Mutating a minibinder against anti-sigma F factor antagonist

The target was the anti-sigma F factor antagonist from Alicyclobacillaceae.

Target sequence: MPVNSRYENGVLVISLQGELDHHAVEKIRDDIEAQLAKTDYQGLVMSFRNIEFMDSSGLGLILGRFRSISQHGGQMALCEVGPSLKKLFEMSGLLKVLPLYEAEDLAVKAVKGA

Starting binder sequence: SARELARRELPEEDRDGFLVNLEFLDREVARVAASSGGASPERVEDARAEGLEDIQFVYGVSAPVAERIFDALN

Co-folded model of the target and the binder:
């Protein structure tokens, strides 16, 4: 599963796509960790614009990234989450700790201005 | 029960989300254990421990408390 990324003024934007099953989540975790290790960042944005399906294993990915970046003093936000996935995030309480934005540029602004 | 323990350890607004995350972790650990080719006990325990640490961090719950409530799911 491809993970697209871009870096903008201390913010790493990770764009997820396709289906996030258990195996895909494992690969994405490693790829994100590798990019974070080589990037001097203060914020992480995860975009769900192109996600077709995600099961509950994707929640572990998101929570793990939140813990990791928070322990390094950074900020994290989510963006462009469809209605079905938003329901999953609400049910799990994820949105209690992670802001969700309708647009990627809003999420980038939020993690830069924190 | 897991719900009873969560009532004692967490604010009301956090209880359902916390329990949902623990239920999802339980399913994830089971999936890892049942994976094709067999997962090592180490890989199963790593999945469990990492998931519990993430949930502890989000909800501000100590490791012993999180483990007690997780074990009480079944």
């Amino acid at each position: 599963m491809p993970v697209n990324s871009r870096y903008e003024n201390g913010v790493l934007v990770i764009s997820l796509q396709g289906e996030l099953d258990h195996h895909a989540v494992e690969k994405i975790r490693d790829d994100i960790e590798a990019q974070l290790a080589k990037t001097d960042y203060q914020g992480l944005v995860m975009s769900f614009r192109n996600i077709e399906f995600m099961d509950s294993s994707g929640l572990g990915l998101i929570l793990g990234r939140f813990r990791s970046i928070s322990q390094h003093g950074g900020q994290m936000a989510l963006c462009e989450v469809g209605p079905s996935l938003k329901k999953l995030f609400e049910m799990s309480g994820l949105l209690k700790v992670l802001p969700l934005y309708e647009a990627e540029d809003l999420a980038v602004k939020a993690v830069k201005g924190a | 029960s897991a719900r009873e323990l969560a009532r004692r350890e967490l604010p009301e607004e956090d209880r359902d989300g916390f329990l949902v995350n623990l239920e999802f972790l339980d399913r994830e650990v089971a999936r890892v254990a049942a994976s094709s080719g067999g997962a090592s006990p180490e890989r199963v325990e790593d999945a469990r421990a990492e998931g519990l640490e993430d949930i502890q961090f989000v909800y501000g719950v100590s490791a012993p408390v999180a483990e007690r409530i997780f074990d009480a799911l079944n």

Every structure and effect on binding described here was computed, not measured in an experiment.

The first variant carried F24R, in the binder's second helix, and gave a predicted gain. F24 had rested against target S56, L59 and L88, whereas arginine lay along S56 and G60, and binder D54 lost a hydrogen bond to the backbone of target G64. A flexible side chain with a polar tip may have suited this spot, though the contacts did not clearly explain why. This variant became the working design.

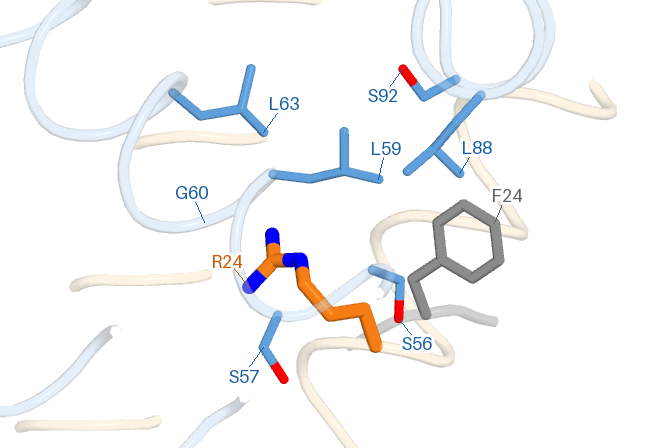
F24R beside target S56, S57, L59, G60, L63, L88 and S92, with the old side chain gray, the new one orange and target residues blue. The close-ups each come from a single predicted structure, whose polar contacts are dashed; the text follows the consensus of the predictions, so the two can differ.

With E50Q, in the binder's third helix, the modelled interface deteriorated. Glutamate and glutamine both only grazed target R67, so direct contacts did not account for the difference. Removing a negative charge may have weakened a longer-range attraction to that arginine. E50 was kept.

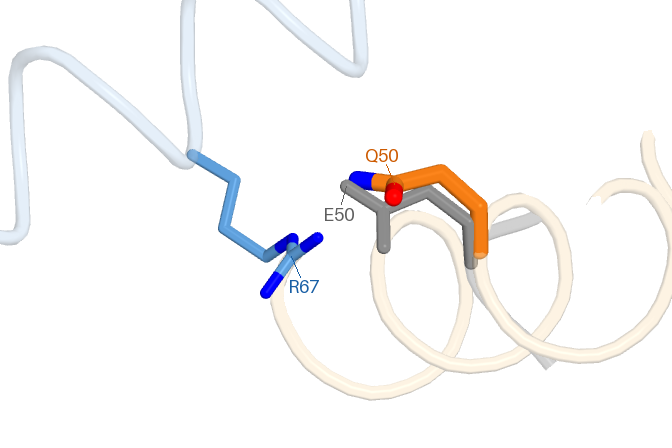
E50Q beside target R67.

N21F, in the binder's second helix, caused a large predicted loss. N21 had touched target L63 and hydrogen-bonded to the backbone of target S92. The variant could not be placed reliably on the target, so its contacts were unknown, but a phenyl ring cannot supply that hydrogen bond. The mutation was dropped.

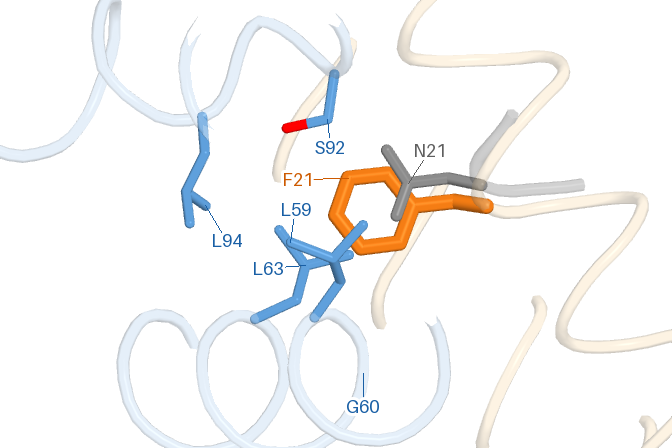
N21F among target L59, G60, L63, S92 and L94.

The next variant carried N21V, and the modelled interface deteriorated sharply. Again no dependable binding arrangement emerged. Valine is close to asparagine in size but lacks its amide, which suggested that the bond to target S92 mattered and that bulk alone was not the problem. N21 stayed.

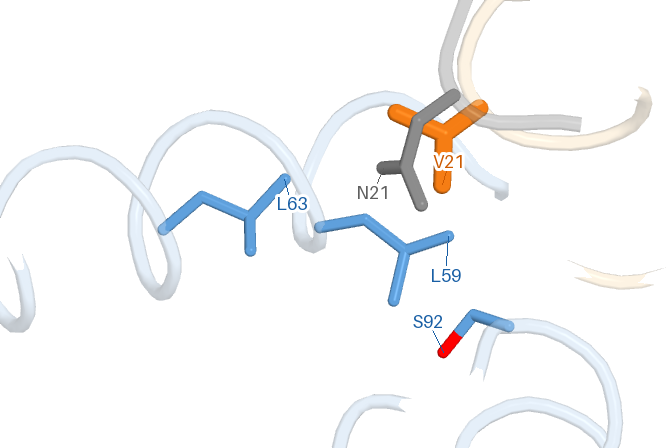
N21V near target L59, L63 and S92.

S35R, in a binder loop, left predicted binding essentially unchanged. Serine had made no lasting contact, while arginine formed a salt bridge with target E26. Meanwhile, binder N21 and R31 lost their hydrogen bonds to target S92 and S57, respectively, and binder V58 lost contact with target V97. These changes may have cancelled out the new bridge, and the mutation was not carried forward.

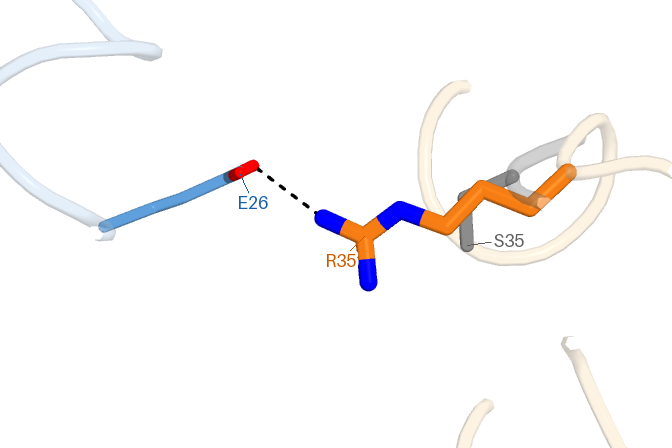
S35R beside target E26.

F57A, in the binder's third helix, brought a large predicted loss. The ring of F57 had lain against target F66, R67 and S70, and with alanine the binder's placement became uncertain. A methyl group probably could not cover the surface offered by an aromatic ring and the long stem of an arginine. The working design retained F57.

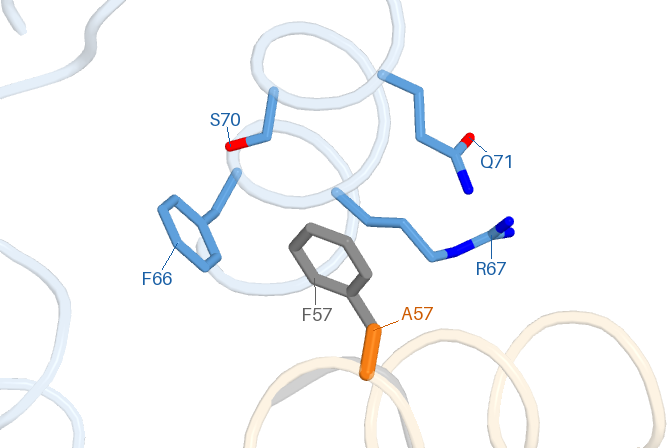
F57A laid onto the earlier design's pose, with target F66, R67, S70 and Q71.

For D14E, in the binder's second helix, the result was a predicted loss. Aspartate had formed a salt bridge with target K96, which glutamate scarcely contacted. Since the charge was the same, the extra methylene presumably put the carboxylate in a poorer position for pairing. D14 remained.

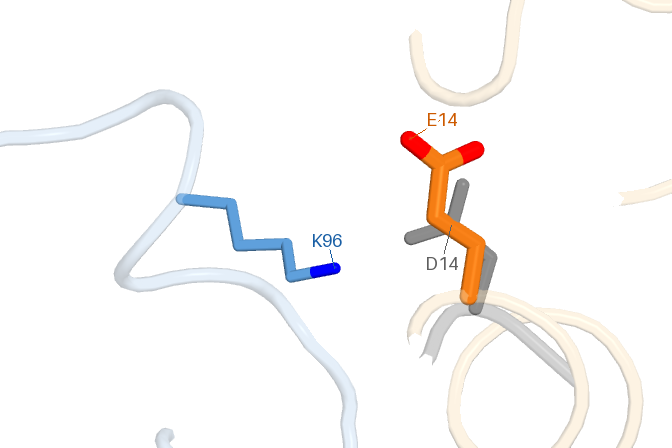
D14E beside target K96.

With V20F, also in the second helix, the modelled interface improved. Valine had contacted only target S92, whereas phenylalanine also reached L59, L88 and M91. Covering these hydrophobic side chains probably outweighed the loss of the hydrogen bond between binder R31 and target S57. V20F joined F24R in the working design.

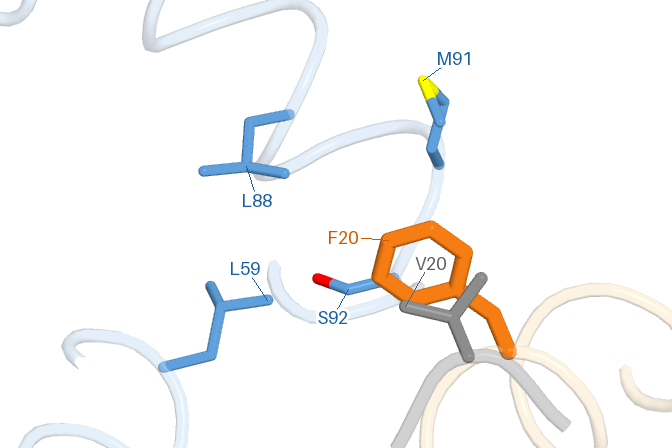
V20F among target L59, L88, M91 and S92.

F57A was then made in this updated design and produced a large predicted loss. Alanine still touched target F66 and R67 but no longer S70, the binder shifted, and its V58 came away from target F66. The ring at position 57 therefore seemed to help seat the third helix, a role the new F20 did not replace. The variant was discarded.

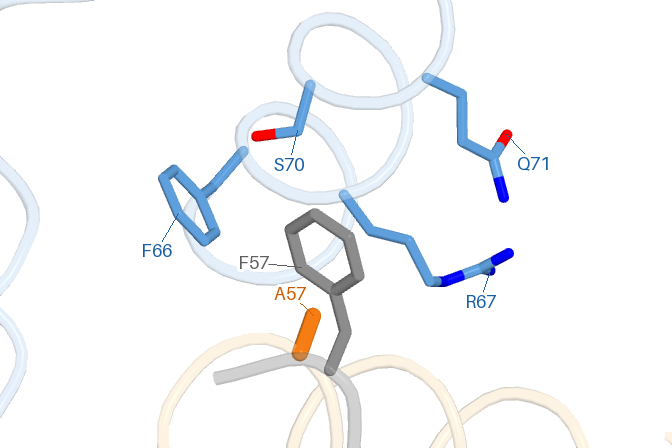
F57A with target F66, R67, S70 and Q71.

Enlarging the binder's ring with F20W led to a predicted loss. Tryptophan kept the contacts with target L59, L88, M91 and S92 and added S56, so no missing contact explained the result. The bulkier indole may have fitted the patch less comfortably despite touching more of it. F20 was retained.

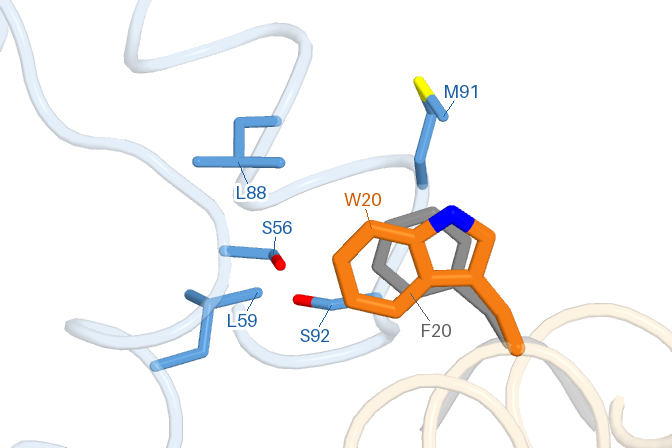
F20W among target S56, L59, L88, M91 and S92.

D54S, in the binder's third helix, made the modelled interface deteriorate greatly. Aspartate had both leaned on target L63 and formed a salt bridge with target R67. Serine preserved only the L63 contact, which pointed to the charge pair as the important contribution. D54 stayed in place.

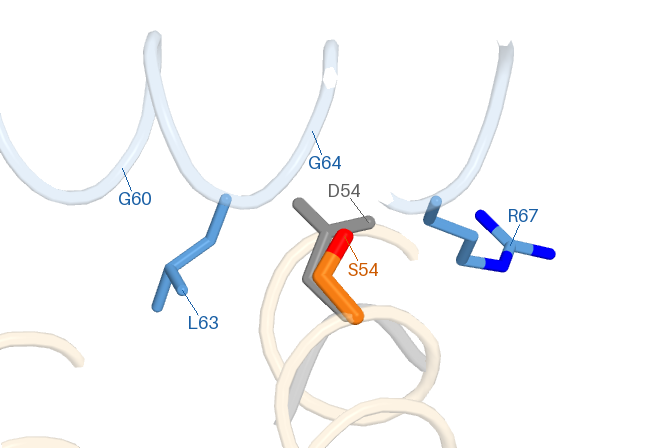
D54S near target G60, L63, G64 and R67.

Back in the second helix, R24Q gave a predicted loss. In the working design, R24 by now lay against target S56 and L59, and glutamine did the same. Binder E28 even gained packing and a hydrogen bond with target S57, and binder R43 a salt bridge with target E26. The contacts left the loss unexplained, though arginine's charge or length may have mattered. R24 was kept.

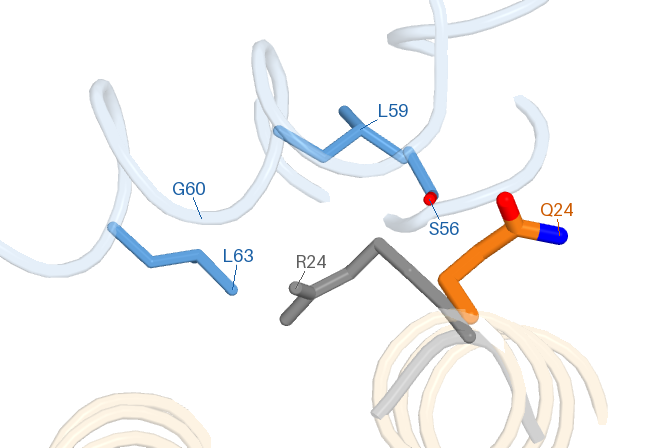
R24Q near target S56, L59, G60 and L63.

When R24G removed that side chain altogether, the modelled interface deteriorated. Glycine lost target L59 and only brushed S56. New hydrogen bonds, from binder E28 to target S57 and from binder R31 to target H22 and S57, did not make up the difference. Reduced packing and glycine's low helix propensity were plausible causes, and the working design was left as it was.

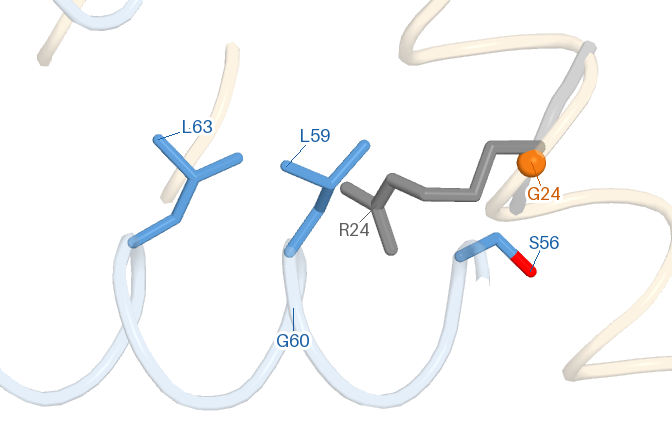
R24G near target S56, L59, G60 and L63.

The binder mutation F20S resulted in a large predicted loss. Serine made only glancing contact with target M91 and S92 and none with L59 or L88. A small polar group presumably left the hydrophobic patch uncovered, at a greater cost than the extra bulk of tryptophan. The position remained phenylalanine.

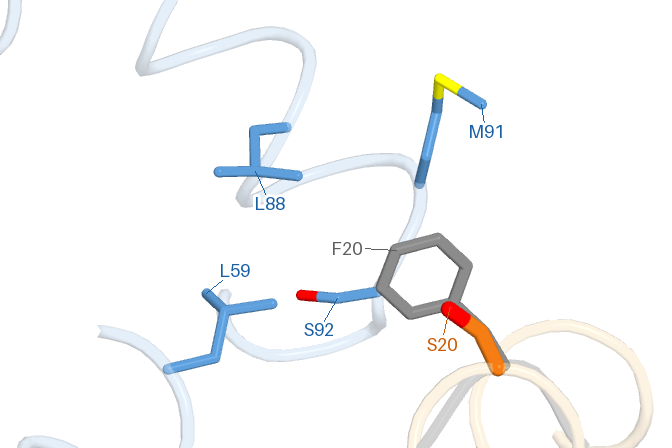
F20S among target L59, L88, M91 and S92.

With N21Y in the binder, the modelled interface deteriorated severely. Asparagine had still been bonded to the backbone of target S92, and the variant had no trustworthy placement. Tyrosine can form hydrogen bonds, but its hydroxyl sits far out on a rigid ring. Together with the phenylalanine and valine results, this suggested a need for a short polar side chain, and N21 was preserved.

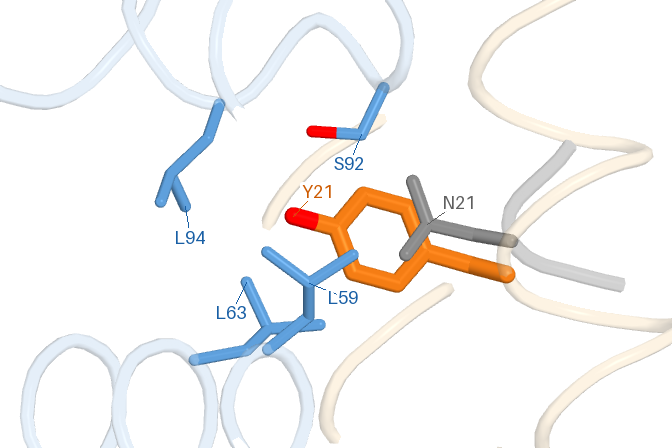
N21Y near target L59, L63, S92 and L94.

Y59F, in the binder's third helix, yielded a predicted gain. The tyrosine hydroxyl had hydrogen-bonded to the backbone of target S92, a residue that phenylalanine hardly touched. The contacts alone did not explain the gain. Possibly the bond had not repaid the cost of taking the hydroxyl out of water, especially with binder N21 already engaging the same residue. Y59F was added to the working design alongside V20F and F24R.

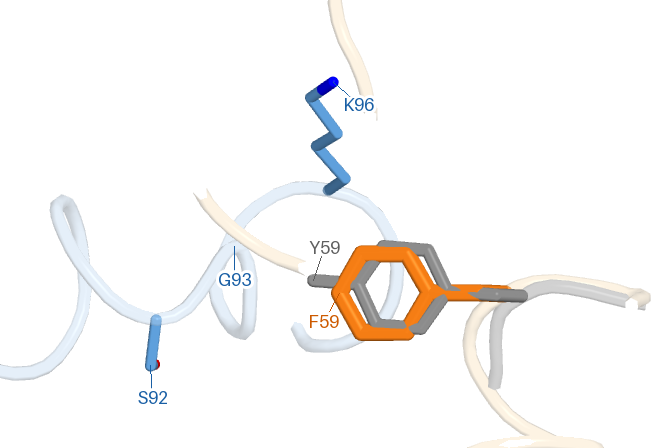
Y59F near target S92, G93 and K96.

On this background, F57A gave a large predicted loss. F57 had still covered target F66, R67 and S70, and without its ring the binder could not be positioned with confidence. The accumulated mutations had apparently not lessened the reliance on this aromatic contact, so F57 stayed.

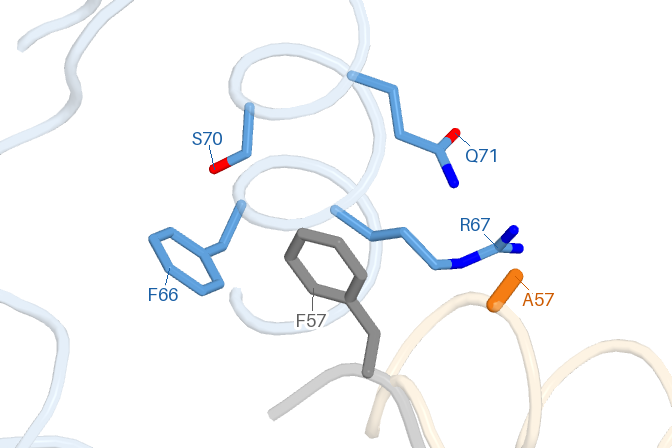
F57A laid onto the earlier design's pose, beside target F66, R67, S70 and Q71.

D54S was also repeated in the updated binder, and the modelled interface deteriorated. Serine again kept the contact with target L63 and gave up the salt bridge with R67. Binder E53 gained packing against that arginine, which may have been why the loss was less severe than before. The mutation was not adopted.

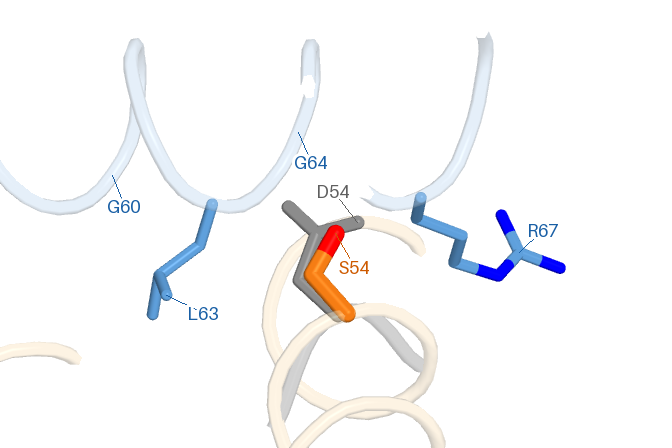
D54S beside target G60, L63, G64 and R67.

The best design overall combined V20F, F24R and Y59F. It showed a large predicted gain over the starting binder, and its interface was modelled with confidence.

Final binder sequence: SARELARRELPEEDRDGFLFNLERLDREVARVAASSGGASPERVEDARAEGLEDIQFVFGVSAPVAERIFDALN

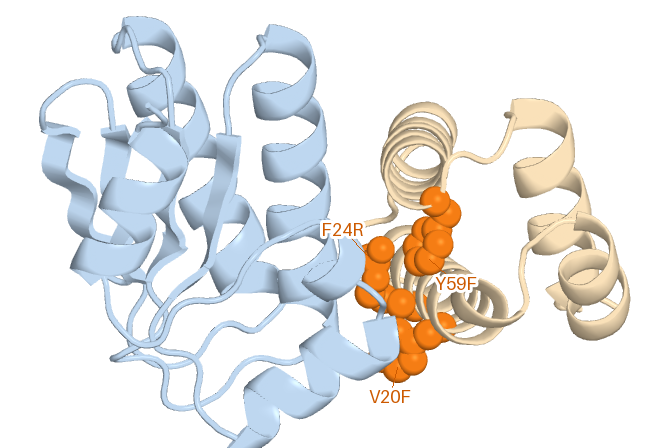
The whole final complex, with the target pale blue, the binder pale orange and the side chains changed by V20F, F24R and Y59F as orange spheres.

Taken together, the predictions favored a binder with an aromatic anchor on each contacting helix. Binder F20 covered target L59, L88, M91 and S92, where valine and serine seemed too small and tryptophan too large. Binder F57 covered target F66, R67 and S70, and trimming it to alanine was very costly in every background.

The favored polar contacts appeared to depend on reach as well as chemistry. They were the short amide of binder N21 at the backbone of target S92, binder D54 paired with target R67, and binder D14, rather than glutamate, paired with target K96. Keeping binder E50 acidic near R67 was also preferred. Binder R31, E53 and V58 contacted the target too, but were never varied.

At binder position 24 the predictions preferred arginine to phenylalanine, glutamine or glycine, and at position 59 phenylalanine to tyrosine, though for less clear reasons. They argued against shrinking the anchors, putting hydrophobic or aromatic residues at binder position 21, or neutralizing the acids tested near target R67. An added contact was not enough for a predicted gain, so each was best weighed against whatever the mutation had taken away.